The target is a GreA/GreB family elongation factor from Paenibacillus: MTHSLLLEGPRLQLLNQLVYFEDHRARFLDEHYPEQGQARSLVEKTLRIYASVLEDILEGVTFPDLHAIALIGSEIEIRYLDDGSRETYALVLPHAADPDIGRLSFLSPLGFQLLMARRGETYELDLPAGVVRVRIEGVRFTQGGETA

The starting antibody Fv, numbered sequentially along each chain, is: VH: DVQLQESGPSLVKPSQTLSLTCSVTGDSSMLKFFSWIRKFPGNRLEYMGFVDERHFTLYNPSLKSRISITRDTSKNQYYLDLNSVTTEDTATYYCANLNDNYWGQGTLVTVSA VL: DIVLTQSPATLSVTPGNSVSLSCRASQSVGNMFHWYQQKSHESPRLLIKYASQLVSGIPSRFSGSGSGTDFTLSINSVETEDFGMYFCQQAMGQIPTFGGGTKLEIK

Folding the sequences together gives this model.
Amino acid sequence: MTHSLLLEGPRLQLLNQLVYFEDHRARFLDEHYPEQGQARSLVEKTLRIYASVLEDILEGVTFPDLHAIALIGSEIEIRYLDDGSRETYALVLPHAADPDIGRLSFLSPLGFQLLMARRGETYELDLPAGVVRVRIEGVRFTQGGETA
Amino acid sequence: DVQLQESGPSLVKPSQTLSLTCSVTGDSSMLKFFSWIRKFPGNRLEYMGFVDERHFTLYNPSLKSRISITRDTSKNQYYLDLNSVTTEDTATYYCANLNDNYWGQGTLVTVSA
Amino acid sequence: DIVLTQSPATLSVTPGNSVSLSCRASQSVGNMFHWYQQKSHESPRLLIKYASQLVSGIPSRFSGSGSGTDFTLSINSVETEDFGMYFCQQAMGQIPTFGGGTKLEIK
Repeated sequence: MTHSLLLEGPRLQLLNQLVYFEDHRARFLDEHYPEQGQARSLVEKTLRIYASVLEDILEGVTFPDLHAIALIGSEIEIRYLDDGSRETYALVLPHAADPDIGRLSFLSPLGFQLLMARRGETYELDLPAGVVRVRIEGVRFTQGGETA
Repeated sequence: DVQLQESGPSLVKPSQTLSLTCSVTGDSSMLKFFSWIRKFPGNRLEYMGFVDERHFTLYNPSLKSRISITRDTSKNQYYLDLNSVTTEDTATYYCANLNDNYWGQGTLVTVSA
Repeated sequence: DIVLTQSPATLSVTPGNSVSLSCRASQSVGNMFHWYQQKSHESPRLLIKYASQLVSGIPSRFSGSGSGTDFTLSINSVETEDFGMYFCQQAMGQIPTFGGGTKLEIK
């Protein structure tokens, strides 16, 4: 029987996210973006794209592709291109965020720009007081990225 | 050209809430972050926090239990609320967009009985 | 929390002489580091961005150097308009922070 191969832990977590955002997207948006406007529209568009990425991973993507793109629940290692220093962040839902230990809400400026970033690619990230260039050195989807 | 201007009371009593408004004129559609910074009488600067174009906020940990930064997109205004002030909150308050180097003129707020 | 330590706290200089101001970060900030000037009754004025990039409109007598944790602002041939406060700022952290400032005053 091969049903155990279809119920991989990472795949189940992504399916739960897909179901969550399909069933609760409007409620999530009402909670975090109660006013209509560009902020709400941008996040809604991003969540629809994210759901499409999850569907692609679930339908025809092997396990290695799961670790090639930053998802909610991923640990992301970035390298700052200016001095080569490295940082690792966990990308999480807002309620699980803790900036002091590198747990970024995907709604934070840094988290939002890292969502769906691809391993091996370079990005310019906007921060409150400047722009930094980074390369995504590693992405690892983990159950330690709390989704509650 | 973008211009920022702070407004609000110049005198606040201890234990009250300090409320300031940052009004933005000009084409600010590309600006992502709006920050509040204050300068104390000894010329020390303190970054207080920001609100971004998606209404996300993050505050200096020294202020997190007392500070709120909000925005009203329709009025192109940004707000600072600082609760439970003491005389140590006497400072000149600035709103700014640091990425594109826009600063308000600053407003002096004195906290005194 | 990234702490910036500026030195000296006060620097007295005769116009025409050159000076250097120092700022040290408690951890590496790469080149995410800026210098500001603030004269009396004015808002902070950005002088140098990203450690060494001179801002448009700022006189070429200002220059910045350093990376990581140690940064220097240099003013060649100080002019009377240069007196005032100078602040460093790190922009790497999720919360930017400022140094304590250096007062440049006439000797």

All structures and binding outcomes here are predicted by computation, not measured.

The first variant is heavy-chain F50T/F56W. In the starting design, which serves as the reference, F50 rests against target P109 and P128, and F56 against target L107, S108 and P109. The calculation strongly disfavors the variant. It yields no reliable binding pose, so the original rings may help seat the antibody, though their roles are not separated.

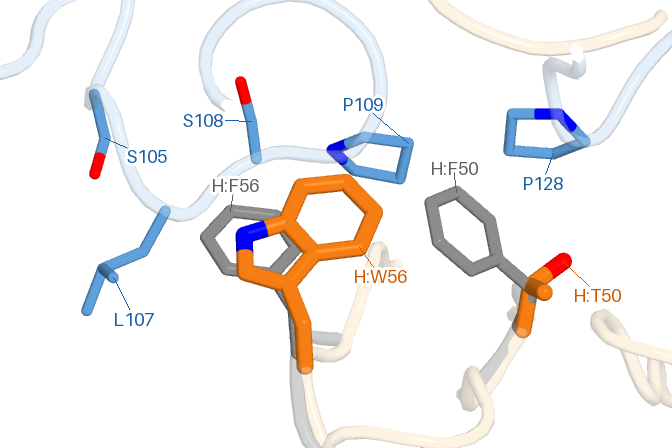
Heavy-chain F50T/F56W near target L107, P109 and P128, with old side chains gray, new ones orange and target residues blue. These views use one predicted model apiece and draw its polar contacts as dashes; the discussion ignores those that don't recur across predictions.

Heavy-chain K32R is paired with light-chain G30M. K32 forms a salt bridge with target D126, and G30 grazes target D83. The predicted likelihood of binding is about unchanged. Arginine keeps the bridge and methionine meets target Y80 and D83, but heavy-chain R54 loses contact with target Y33 and A39, possibly offsetting any gain.

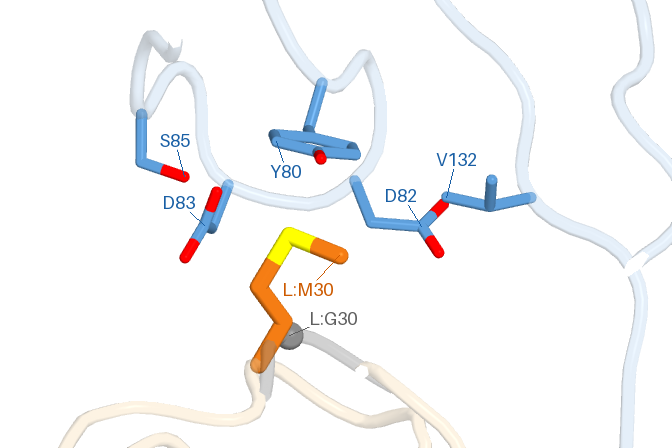
Light-chain G30M near target Y80 and D83.

Heavy-chain F50I/D52M replaces the ring against target P109 and P128 and an aspartate that skims P109. By the model, binding is far less likely. Again no dependable pose emerges. Both variants lacking F50 fail this way, suggesting that the prolines need its flat aromatic face, although each carries a second change.

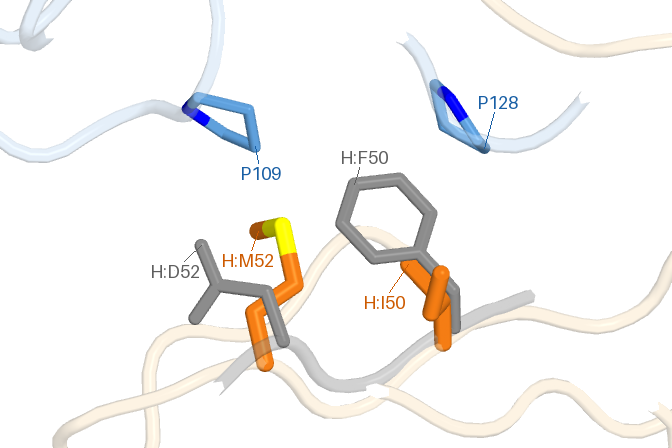
Heavy-chain F50I/D52M, laid onto the reference pose, near target P109 and P128.

Next come heavy-chain F56Y and light-chain G93K. F56 lies along target L107 to P109, while G93 has no stable contact. The calculation favors this variant, which becomes the reference. Tyrosine preserves the packing, and lysine adds a salt bridge to target E87. The new charge pair is a plausible cause, but neither change is tested alone, and the hydrogen bonds of heavy-chain R54 and N99 also rearrange.

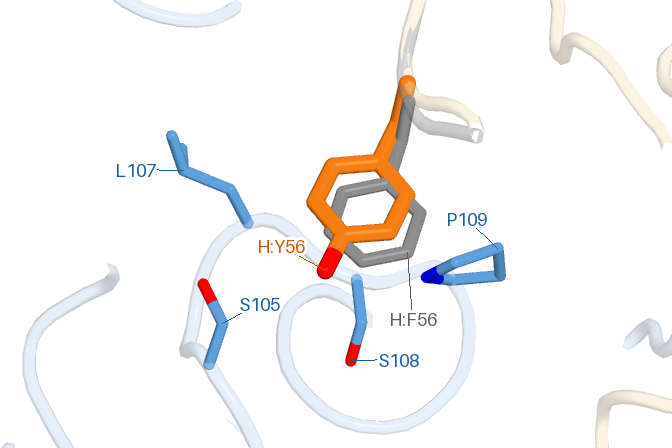
Heavy-chain F56Y beside target L107, S108 and P109.

Heavy-chain R54N accompanies light-chain A91G. R54 hydrogen-bonds to target Y33 and the L107 backbone and leans on L42 and F112; A91 contacts target A129. The model rates binding about as likely as before. Both smaller residues make only glancing contact, while heavy-chain D52 settles against target P109. The arginine's many interactions thus appear dispensable.

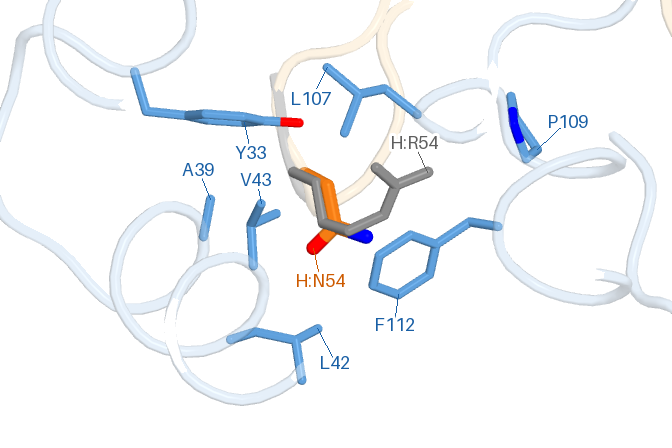
Heavy-chain R54N near target Y33, L42, L107 and F112.

Heavy-chain F33S is combined with light-chain G30L. F33 sits among target P109, D126, L127 and P128, and the G30 backbone now hydrogen-bonds to target D83. This pair is heavily disfavored by the calculation. Serine scarcely reaches P128, and heavy-chain K32 loses its packing against D126. Leucine meets target Y80 and D83, as the tolerated methionine does, so the missing ring is the likelier cause.

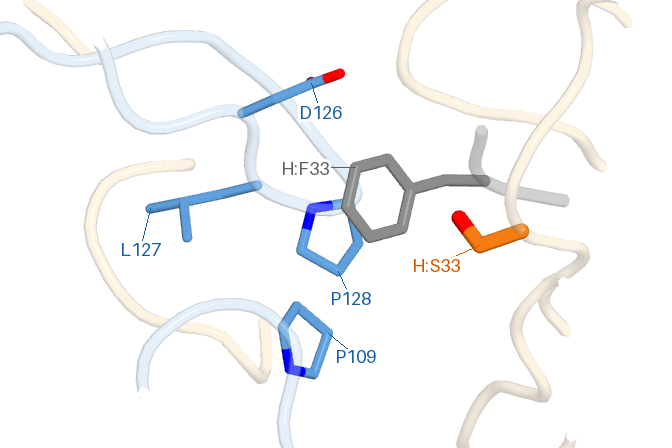
Heavy-chain F33S near target P109 and D126 to P128.

Heavy-chain F33W alters the same ring, while light-chain N31V replaces a hydrogen-bond partner of target D82. The variant is less likely to bind, by the model. Tryptophan retains the ring's contacts and bonds to the target L127 backbone, but heavy-chain K32 again loses packing against target D126. Valine touches D82 without a hydrogen bond. Either the larger ring or the lost polar contact could be responsible.

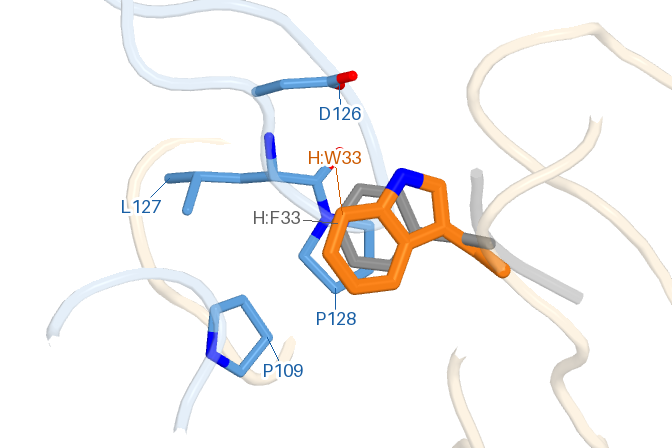
Heavy-chain F33W with target P109, D126, L127 and P128.

Heavy-chain D52S and light-chain N31D change residues that, respectively, brush target P109 and hydrogen-bond to target D82. The calculation disfavors them by a wide margin. Serine makes no lasting contact, and the new aspartate sits close to D82. Repulsion between the carboxylates is a likely reason, though losing heavy-chain D52 may contribute.

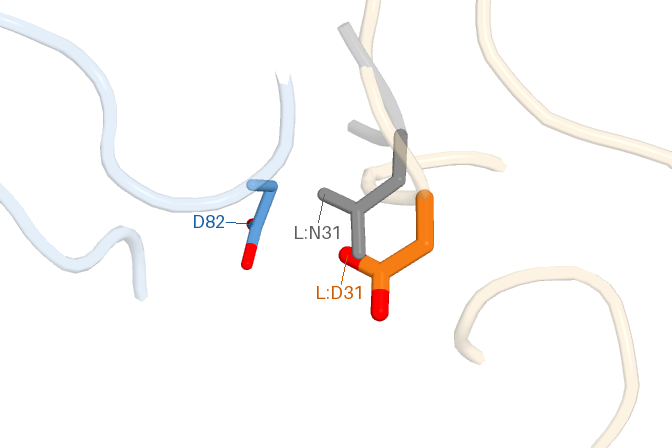
Light-chain N31D beside target D82.

Heavy-chain F33L is tested with light-chain M32E. F33 spans target P109 and D126 to P128, and M32 covers target G130, V131 and V132. Modelled binding becomes much less likely. Leucine keeps only P128, while glutamate keeps only V132 and brings negative charge near target D82. Reduced nonpolar packing and repulsion probably both count against it.

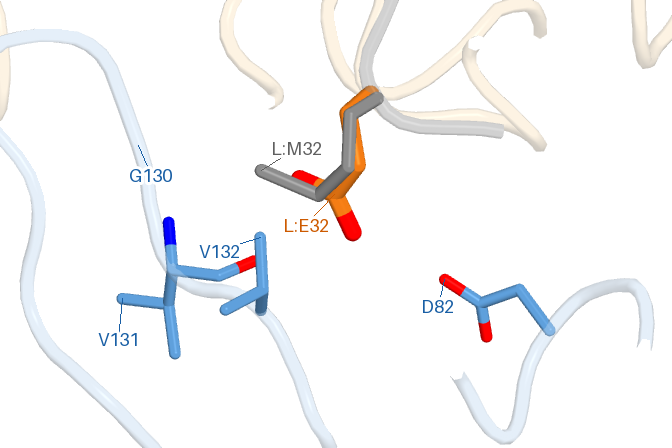
Light-chain M32E near target D82 and G130 to V132.

Light-chain S28M/P96A replaces a serine hydrogen-bonded to target D83 and a proline against target A129. The calculation shows no clear preference. Methionine contacts target S85 instead, and alanine only grazes A129, suggesting that neither original contact is essential.

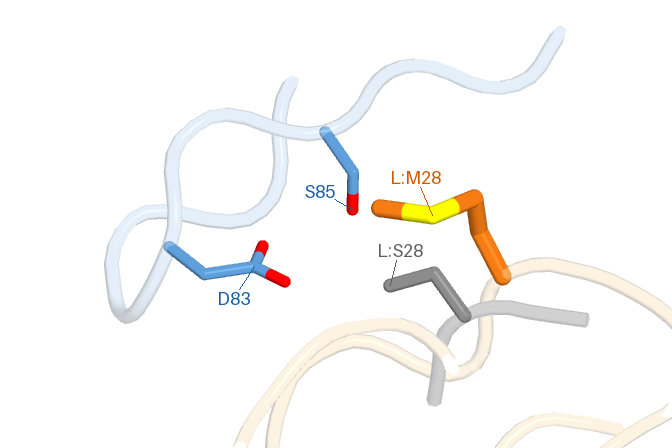
Light-chain S28M near target D83 and S85.

In light-chain S28R/G30M, both original residues hydrogen-bond to target D83, glycine through its backbone. Binding is about equally likely, by the model. Arginine forms a salt bridge with D83, and methionine lies against target Y80 and D83. These contacts may merely compensate for the bonds they replace.

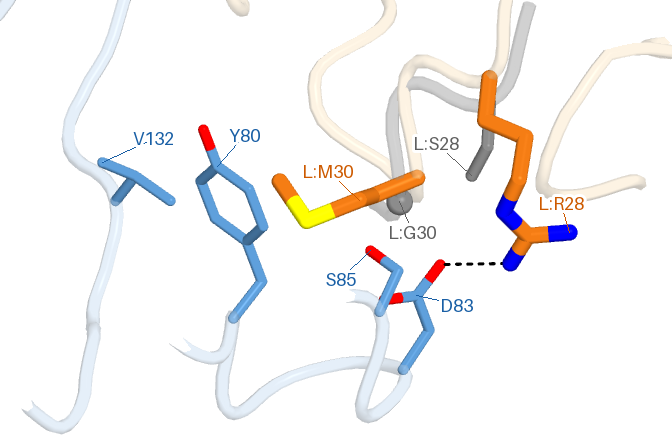
Light-chain S28R/G30M near target Y80, D83 and S85.

Heavy-chain L31Y/N99K follows. L31 has no persistent contact, whereas N99 touches target G130, bonds to its backbone and shares a backbone hydrogen bond with target P128. The calculation puts the variant level with the reference, which is retained. Tyrosine stays unengaged. Lysine keeps the P128 bond and trades the G130 bond for a salt bridge to target D126, perhaps an even exchange.

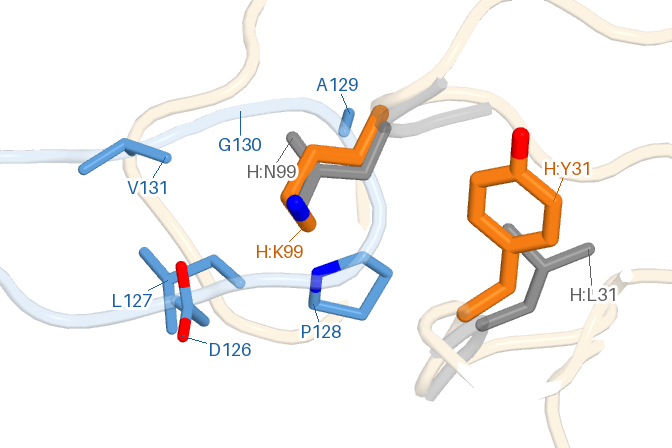
Heavy-chain L31Y/N99K with target D126 to V131.

Light-chain S28L/N31R replaces the side chains hydrogen-bonded to target D83 and D82, respectively. The prediction hardly moves. Leucine reaches target S85, and arginine rests against D82 without a salt bridge. A positive charge here seems to offer no automatic gain, and the asparagine's hydrogen bond appears replaceable.

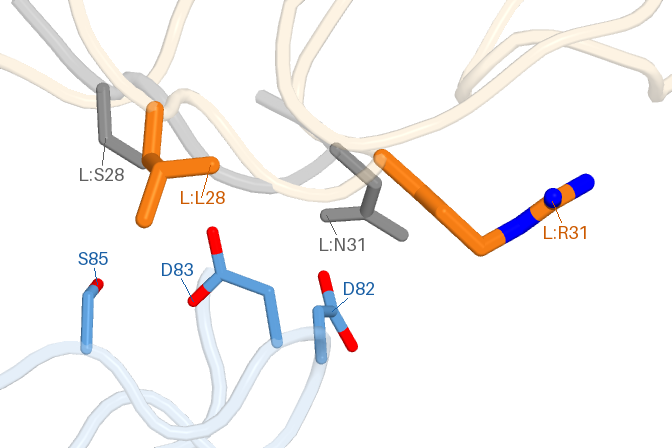
Light-chain S28L/N31R near target D82, D83 and S85.

Heavy-chain R54D comes with light-chain N31G. R54 engages target Y33, L42, L107 and F112, and N31 engages target D82. By the model, this variant is far less likely to bind. Aspartate contacts only target A39, and glycine hardly reaches D82. Since asparagine is tolerated at heavy-chain 54, the cost may come from a carboxylate near a largely nonpolar patch, from removing the light-chain side chain, or from both.

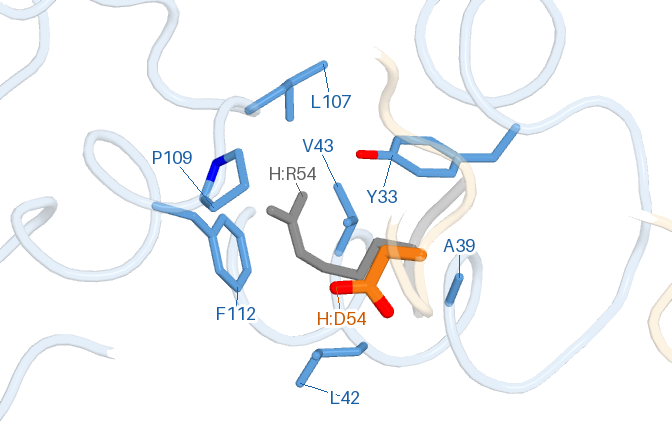
Heavy-chain R54D near target Y33, A39, L42 and F112.

Heavy-chain F33V and light-chain S28M change the ring between target P109 and P128 and the serine bonded to target D83. The combination is strongly disfavored by the calculation. Valine retains only P128, and methionine finds no stable partner. Because S28M is tolerated alongside light-chain P96A, the result again points to the loss of F33.

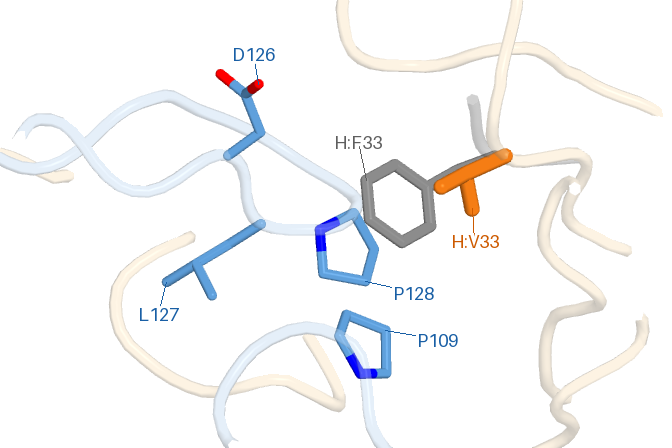
Heavy-chain F33V near target P109 and D126 to P128.

Heavy-chain N99K is now paired with light-chain G30S. N99 bonds to the backbones of target P128 and G130, and G30 to target D83. The variant is more likely to bind, by the model, and becomes the reference. Lysine keeps the P128 backbone bond and lies along target D126, G130 and V131, this time without a salt bridge. Serine touches target Y80 and hydrogen-bonds to D83, while light-chain S28 loses its D83 bond and light-chain Q94 gains one to target S108. As N99K brings no gain in its earlier pairing, the benefit may come from the serine or from the combination.

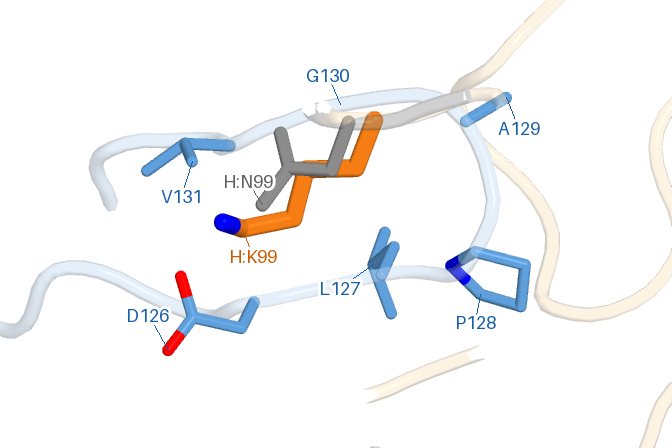
Heavy-chain N99K with target D126, P128, G130 and V131.

This last reference is the best design, and the calculation favors it greatly over the start, with a confidently predicted interface. It carries heavy-chain F56Y/N99K and light-chain G30S/G93K: VH: DVQLQESGPSLVKPSQTLSLTCSVTGDSSMLKFFSWIRKFPGNRLEYMGFVDERHYTLYNPSLKSRISITRDTSKNQYYLDLNSVTTEDTATYYCANLKDNYWGQGTLVTVSA VL: DIVLTQSPATLSVTPGNSVSLSCRASQSVSNMFHWYQQKSHESPRLLIKYASQLVSGIPSRFSGSGSGTDFTLSINSVETEDFGMYFCQQAMKQIPTFGGGTKLEIK

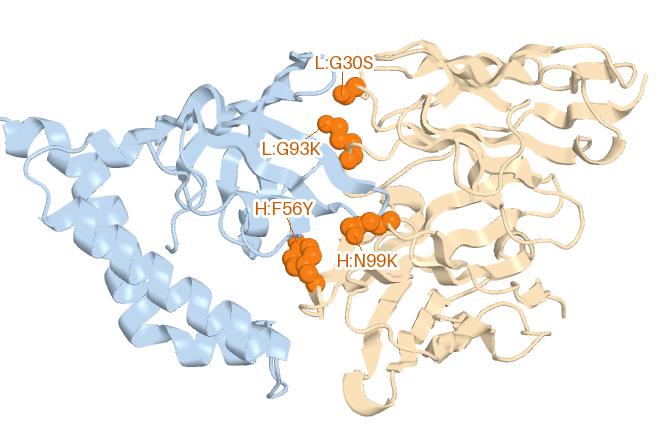
The final complex, with the target pale blue, the antibody pale orange and the changed side chains as orange spheres.

The predictions favor an aromatic core against target P109 and the D126 to P128 stretch. Phenylalanine suits heavy-chain 33, where every variant with a smaller residue fares far worse and the tryptophan variant also falls short. Phenylalanine appears preferred at heavy-chain 50, and tyrosine or phenylalanine at heavy-chain 56. Methionine at light-chain 32 supplies nonpolar cover for target G130 to V132.

Around this core, the favored design meets the target's acidic residues with polar or positive side chains: light-chain S30 at D83, light-chain N31 at D82, light-chain K93 at E87, and heavy-chain K32 and K99 at D126. Light-chain 28 accepts varied residues, and extra contacts alone do not ensure a gain. The predictions argue against shrinking the core rings, placing acidic residues at light-chain 31 or 32 near target D82, and possibly placing aspartate at heavy-chain 54. Because every variant carries two changes, these single-position preferences remain inferences.